The target is the cytosolic fatty-acid binding proteins domain-containing protein from Leptocylindrus.

Target sequence: MTIEPTSSGAEASAGAEPRTCLNGVWKLDKTRGEPSMRGYLEVMGVDGLAIEAHEKGERDVDTLHHILLTGDTYRVKKTSRVNNLQEEFALGKETLTTLADGNRQKKTLVESENNTTVRICTHMPTVNGAAEVTDVKTLVHEDNGRVCMHQELIIKNLNNGKTKVTRRWFTPSSLTPEISFQNQDAGVLSI

Starting nanobody, numbered sequentially along the chain: EVQLLESGGGLVQPGGSLRLSCAASGRTSSNIVMGWFRQAPGKGREFVATIFFSFDAAYYGDSVKGRFTISRDNSKNTAYLQMNSLRAEDTAVYYCAADLEFNPWFANDRAYHYWGQGTQVTVSS

Backbone model:
Amino acid sequence: MTIEPTSSGAEASAGAEPRTCLNGVWKLDKTRGEPSMRGYLEVMGVDGLAIEAHEKGERDVDTLHHILLTGDTYRVKKTSRVNNLQEEFALGKETLTTLADGNRQKKTLVESENNTTVRICTHMPTVNGAAEVTDVKTLVHEDNGRVCMHQELIIKNLNNGKTKVTRRWFTPSSLTPEISFQNQDAGVLSI
Amino acid sequence: EVQLLESGGGLVQPGGSLRLSCAASGRTSSNIVMGWFRQAPGKGREFVATIFFSFDAAYYGDSVKGRFTISRDNSKNTAYLQMNSLRAEDTAVYYCAADLEFNPWFANDRAYHYWGQGTQVTVSS
């Protein structure tokens, strides 16, 4: 009798093993921390219409982060109705990414420790001036044996000095990470 | 690359109606965002309306809210702007704009990558 692996996230998993690294698919927990990106978007100078659109787009559809740390490479795929991107970064090296306007570039440095913490530092031009963004994702083992991913997202608007710290929590998803590498124009706020 | 093919426009009396269309072709996306800006002579571009194809949500500038309706046809990658109760101050060149993903600056013309060539709308008695 051949033992077959459990199907991906379309079926109930047989109690997936607790994760020991950030690799995997993570689902935003809308009941913990500050799941809304409103404060982050306000610091960026995004107007109220766009903030309303972002909140509406996240309301009824899961926000998923697919993370793969392999060798010296960090790959991420984010999916929702309002944030869909795939990126790849060489760890420890600055990456320049041309934004969708074909002209402006963001600079990103990604560092990881033991595949349980990823620190992503971005100097991001915006239509309203530049911002610095620090995104720290950490694997957290809870007392009940469960694991979560904590995101601490810090933005500083370099034009006016405003800052915001947004803390979000993600739970494991049984889906298999699906990240196909492609060069991609980055959206200004795809974090 | 994405190309935007605009149609509609023309001369209409105050209180009348027009319908603009903008069809996206080329390398599009099911997450496409499409909308309109307008520019009257001697003025900057003004945000008119935007629709998000993926979650069928529409947003309007204050000056047109209640009079204009934006809609979409996913099968044709086409957005439509129904302009009712037109006024003289609606006279402008209307430009279709698009992005392939959500853009938090969708009410700012500097944030769009793809543009149509513009369609004249004239409201005159």

All structures and binding effects described here are predicted by computation, and none has been measured.

## Variant 1: F52L, S54R, F102L

Changing F52L and S54R in CDR2 and F102L in CDR3 brings a large predicted loss against the starting nanobody, which remains the reference. There, binder F52 rests on target A53, S54 grazes target R81, and F102 lies against target A53, H54 and V82. The variant has no reliable pose, so its contacts cannot be read. Leucines may cover the helix less well than flat rings, and the new arginine may repel R81.

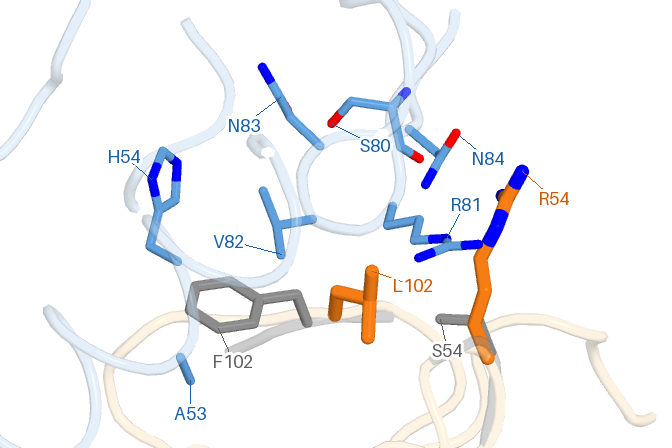
Binder F102L and S54R, overlaid on the earlier pose near target A53, H54, R81 and V82, with old side chains gray, new ones orange and target residues blue. Dashes in these pictures mark polar contacts in a single prediction; the text counts only contacts that most of the models share.

## Variant 2: F55Y, F102L, N108Y

With F55Y, F102L and N108Y, predicted affinity falls sharply, and the reference stands. Binder F55, in CDR2, originally spans target helix residues K56 and G57 and loop residues R81 and V82, while N108, in CDR3, only brushes target V127. Again the binder cannot be placed with confidence. The shared F102L is a suspect, though the added hydroxyl at 55 or bulk at 108 could contribute.

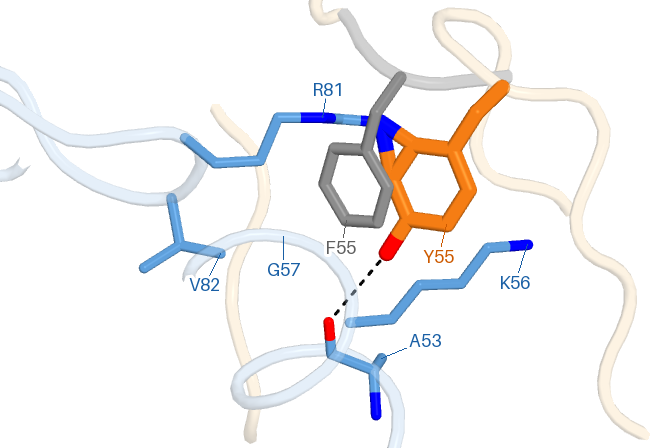
Binder F55Y with target A53, K56, G57, R81 and V82.

## Variant 3: Y59E, E101R, R110P

The combination of Y59E, E101R and R110P is far inferior by the score and is dropped. In the reference, binder Y59 in CDR2 covers target L49 and A53. In CDR3, E101 hydrogen-bonds to target strand residue N84, and R110 to the backbone of target V127. No dependable pose emerges. Putting a charge against a nonpolar patch and replacing both hydrogen-bonding side chains could each be costly.

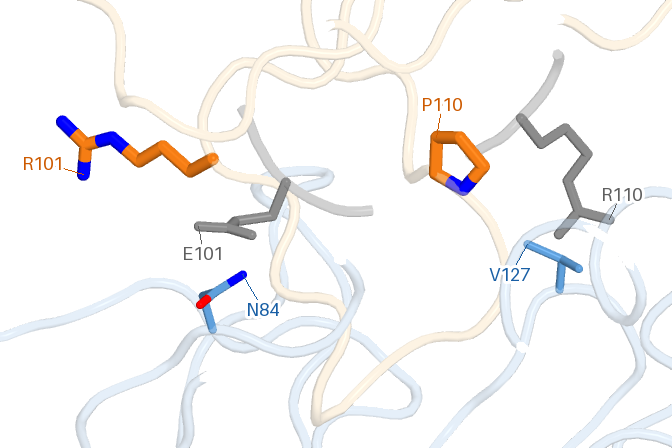
Binder E101R and R110P, overlaid on the earlier pose beside target N84 and V127.

## Variant 4: P104L, A107L, H113D

The CDR3 changes P104L, A107L and H113D give a large predicted gain, and this variant becomes the reference. Binder P104 touched target V46 and L189, whereas leucine reaches L41, V46 and H54. Binder A107 hardly met target D47, but leucine lies against both D47 and L49. D113 gives up the histidine's hydrogen bond and packing with target A100.

Elsewhere, binder S54 settles against target R81, while F55, E101 and W105 lose packing with target V82, N84 and M44, respectively. Fuller coverage of hydrophobic surface by the leucines probably outweighs these losses, although no change is tested alone.

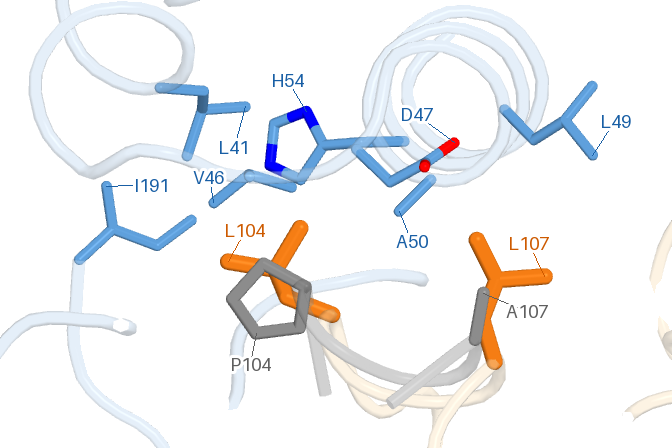
Binder P104L and A107L among target L41, V46, D47, L49 and H54.

## Variant 5: D99E, A111G, Y112W

Predicted affinity is much lower after D99E, A111G and Y112W in CDR3, so the reference is kept. None of the original residues holds a steady target contact. The longer E99 forms a salt bridge with target R104, while G111 and W112 stay out of contact. The contacts do not explain the loss, and a new salt bridge evidently guarantees nothing.

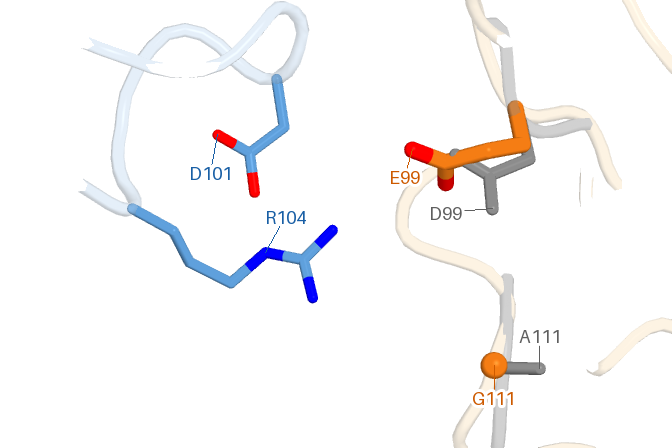
Binder D99E and A111G near target D101 and R104, with the old binder overlaid on the new pose.

## Variant 6: V33T, N108S, Y112W

Making V33T in CDR1 with N108S and Y112W in CDR3 raises predicted affinity, and all three are carried forward. Binder S108 touches target V127, which the asparagine did not steadily do in the reference. Positions 33 and 112 remain off the target. Binder Y59 regains target L49, and W105 picks up target M44 and G45, so the loops may be better seated. Y112W is also in variant 5, which makes it unlikely to be the sole cause of that loss.

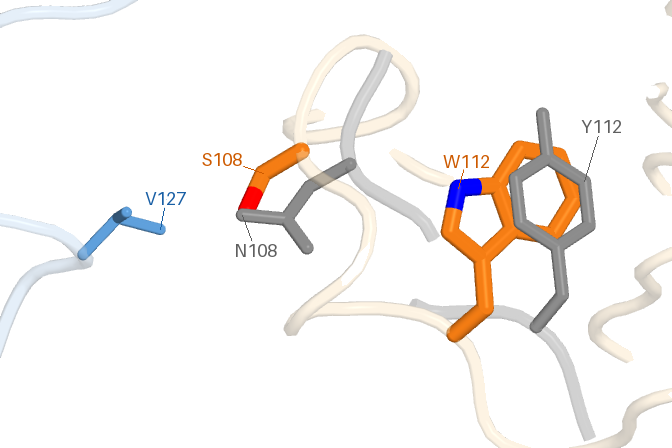
Binder N108S and Y112W, shown with target V127.

## Variant 7: F52I, F55Y, F102I

A large predicted loss follows F52I, F55Y and F102I, and none is retained. Binder I52 scarcely reaches target A53, where the phenylalanine sat. I102 keeps target V82 but loses A53 and H54. Y55 preserves its predecessor's contacts, adding target V82 and a hydrogen bond to the A53 backbone.

Binder E101 also loses its bond to target N84, and L104 leaves target L41 and V46. The branched isoleucines seem unable to replace the rings against the helix, and their neighbours may shift as a result.

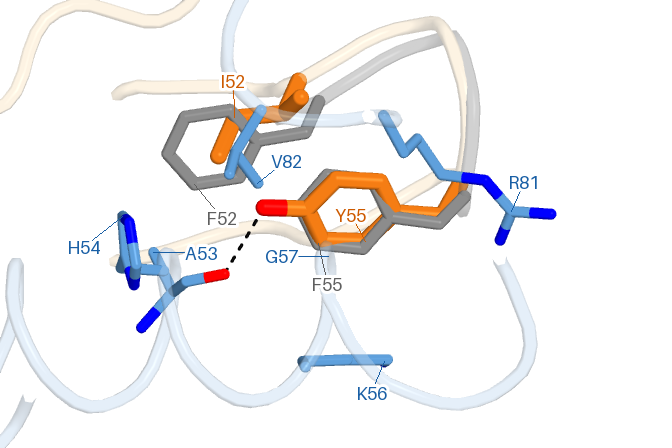
Binder F55Y and F52I beside target A53, K56, G57, R81 and V82.

## Variant 8: F102V, L104I, F106L

With F102V, L104I and F106L, the design is much inferior by the score, leaving the reference in place. These CDR3 positions form a hydrophobic cluster: F102 on target A53, H54 and V82, L104 on L41, V46 and H54, and F106 on L49, A50 and A53. The variant yields no trustworthy pose. All the replacements are nonpolar, which suggests that size and shape matter as well as hydrophobicity.

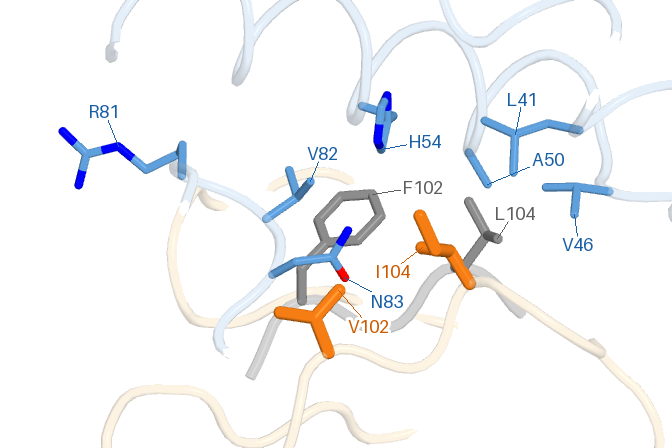
Binder L104I and F102V near target L41, V46, H54 and V82.

## Variant 9: A57G, E101Q, W105Y

Predicted affinity falls with A57G, E101Q and W105Y, and the reference holds. Removing the methyl group at binder 57 in CDR2 ends its contact with target K56. Q101 only skims target N84, where glutamate made a hydrogen bond. Y105 keeps target V46 and V127 but trades M44, G45 and T126 for V188 and L189. New backbone hydrogen bonds, from binder S54 to target R81 and binder D56 to target K56, apparently do not compensate.

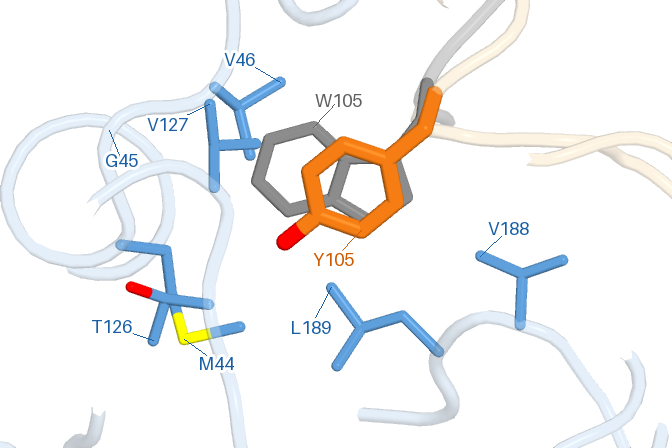
Binder W105Y with target M44, G45, V46, T126, V127, V188 and L189.

## Variant 10: F55W, E101M, L107M

The changes F55W, E101M and L107M produce a predicted loss and are set aside. Binder W55 keeps target G57 and R81 and gains V82, but leaves K56. M101 lies along target V82, N83 and N84 without the glutamate's hydrogen bond, and M107 touches the same residues as leucine. Binder A57 also loses target K56, and W105 loses target T126. The larger ring may disturb the fit around K56, though its effect cannot be separated from the others.

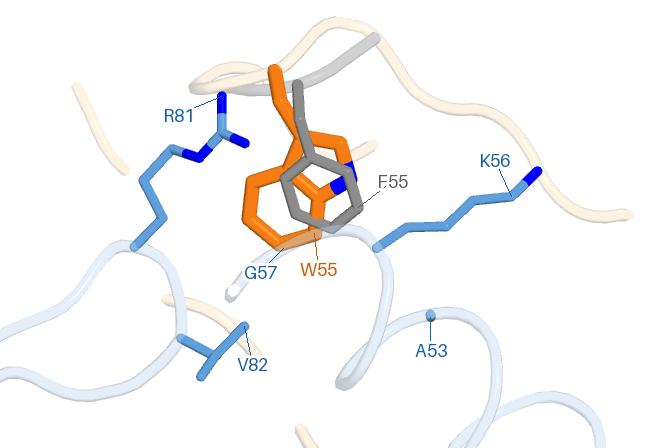
Binder F55W beside target A53, K56, G57, R81 and V82.

## Variant 11: A57L, F102Y, S108P

For A57L, F102Y and S108P, predicted affinity is far lower, so the reference stays. Binder A57 and S108 are small residues sitting against target K56 and V127, and F102 meets target A53, H54 and V82. The variant's placement is too uncertain to interpret. Leucine could crowd K56, proline could distort CDR3, and the tyrosine hydroxyl may lack room or a partner.

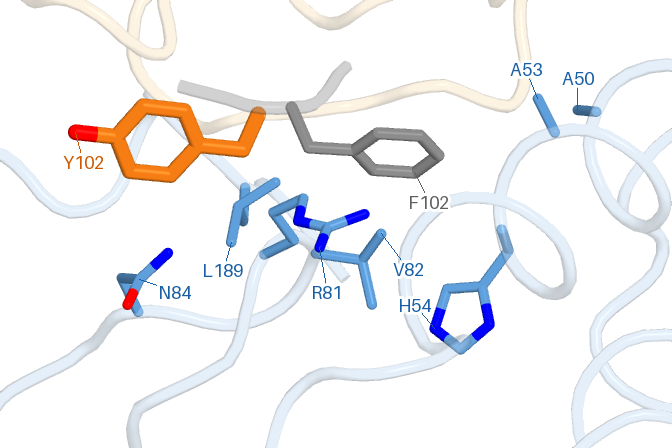
Binder F102Y, overlaid on the earlier pose among target A53, H54 and V82.

## Variant 12: F102Y, W105V, F106L

Combining F102Y, W105V and F106L causes a steep predicted loss, and the reference is unchanged. No credible pose is found. Valine is probably too small to cover target M44, G45, V46, T126 and V127 as tryptophan does, and leucine removes the ring from target L49, A50 and A53. Every variant replacing binder F102 shows a large predicted loss, though always with other changes present.

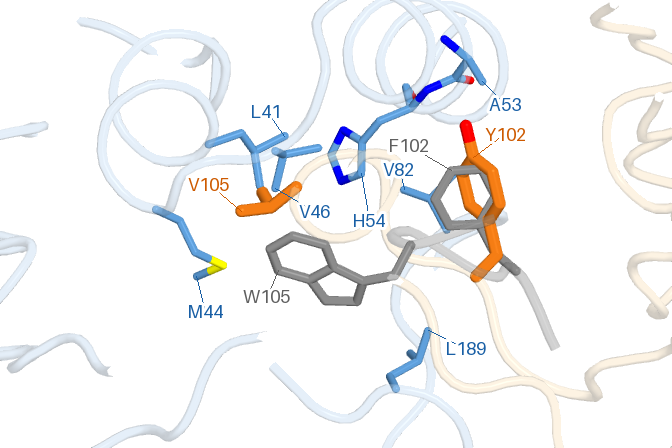
Binder F102Y and W105V, overlaid on the earlier pose near target M44, V46, A53, H54 and V82.

## Variant 13: N31Y, E101I, D113W

N31Y, E101I and D113W leave predicted affinity about level and are not adopted. In CDR1, binder N31 barely reached target N84, while tyrosine lies on R81, N83 and N84 and hydrogen-bonds to the S80 backbone. I101 exchanges the bond to N84 for contact with target G187 and V188. W113 rests on target A100, D101 and G102, where aspartate only grazed the surface, and binder S54 bonds to the target R81 backbone. These additions may merely offset the lost bond, which appears replaceable.

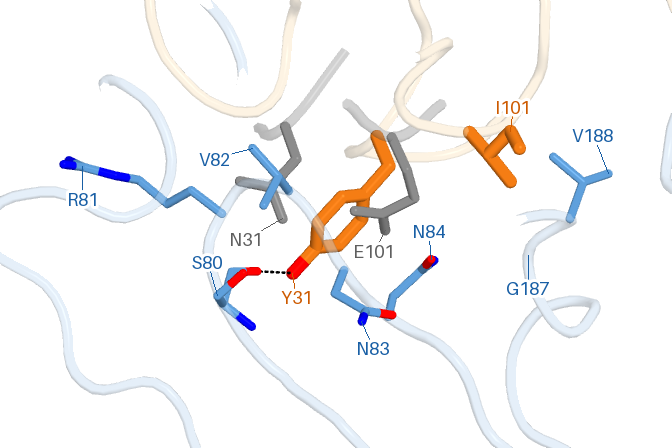
Binder E101I and N31Y with target S80, R81, N83, N84, G187 and V188.

## Variant 14: T33I, L104P, W105F

The variant with T33I, L104P and W105F is inferior by the score and goes no further. Binder position 33 still makes no steady contact. Restoring proline at 104 keeps target V46 but gives up L41 and H54, while F105 exchanges target G45 for N128. Binder E101 loses its bond to target N84, though S54, R110 and D113 gain contacts with target R81, V127 and A100, respectively. The result fits a benefit from leucine at 104 without isolating it.

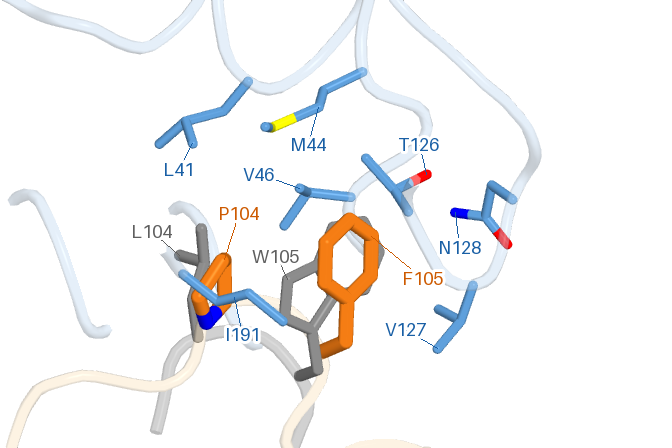
Binder W105F and L104P near target L41, M44, V46, T126, V127 and N128.

## Variant 15: I32Y, D109P, R110K, A111G

Predicted affinity rises with I32Y in CDR1 and D109P, R110K and A111G in CDR3, making this the new reference. None of the replaced residues has a steady target contact. Y32 and P109 make none either, and K110 and G111 only brush target V127.

The clearer differences lie elsewhere: binder R27 forms a salt bridge with target D185, and S54 and D56 make backbone hydrogen bonds with target R81 and K56. Altered loop shape may be responsible. With A111G now also present in an improved design, D99E becomes the likeliest source of variant 5's loss.

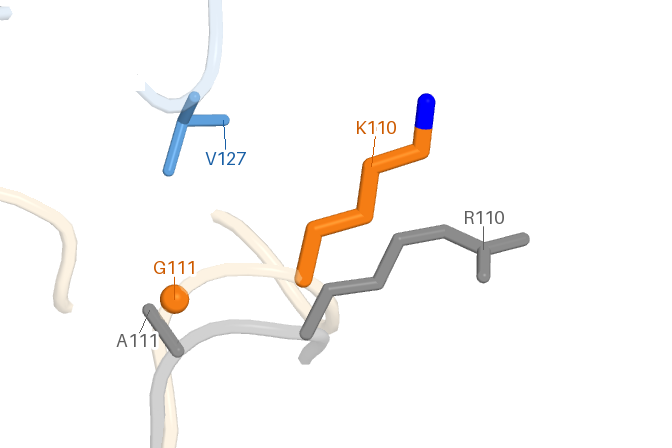
Binder R110K and A111G beside target V127.

## The resulting design

Variant 15 is the best design overall, with a confidently modelled interface and a large predicted gain over the start. It carries the changes from variants 4, 6 and 15.

Final sequence: EVQLLESGGGLVQPGGSLRLSCAASGRTSSNYTMGWFRQAPGKGREFVATIFFSFDAAYYGDSVKGRFTISRDNSKNTAYLQMNSLRAEDTAVYYCAADLEFNLWFLSPKGWDYWGQGTQVTVSS

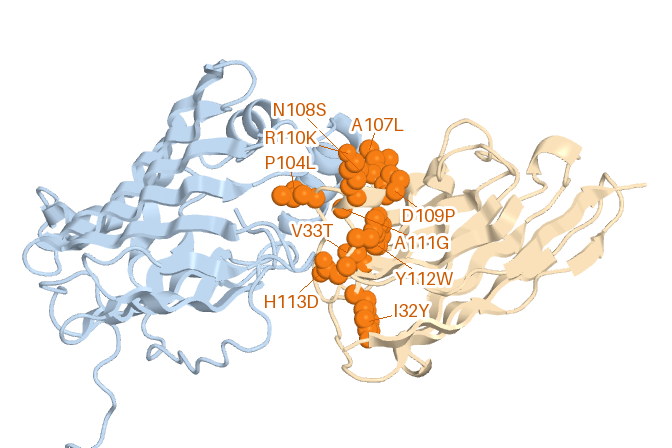
The whole final complex, with the target pale blue, the binder pale orange and side chains that differ from the start as orange spheres.

## What the predictions favor

The predictions favor broad nonpolar coverage of the target's L49–G57 helical stretch and the loops beside it. Binder F52, F55, Y59, F102 and F106 surround target A53, whose small side chain leaves room for aromatic rings. Phenylalanine at 102 has the most consistent support. The best design also places leucine at 104 against target L41, V46, H54 and I191, leucine at 107 against D47 and L49, and tryptophan at 105 across M44–V46, T126, V127 and L189.

Around this core, the favored binder residues are a small alanine at 57 against target K56, glutamate at 101 bonding to N84 unless other contacts compensate, and arginine at 27 facing D185. Positions with little direct contact, especially 32, 33 and 108–112, are worth varying.

The predictions argue against shrinking the core rings, replacing F102 even with tyrosine, and counting on an extra salt bridge or hydrogen bond to make up for poorer fit. Because every variant combines changes, each preference for a single position remains an inference.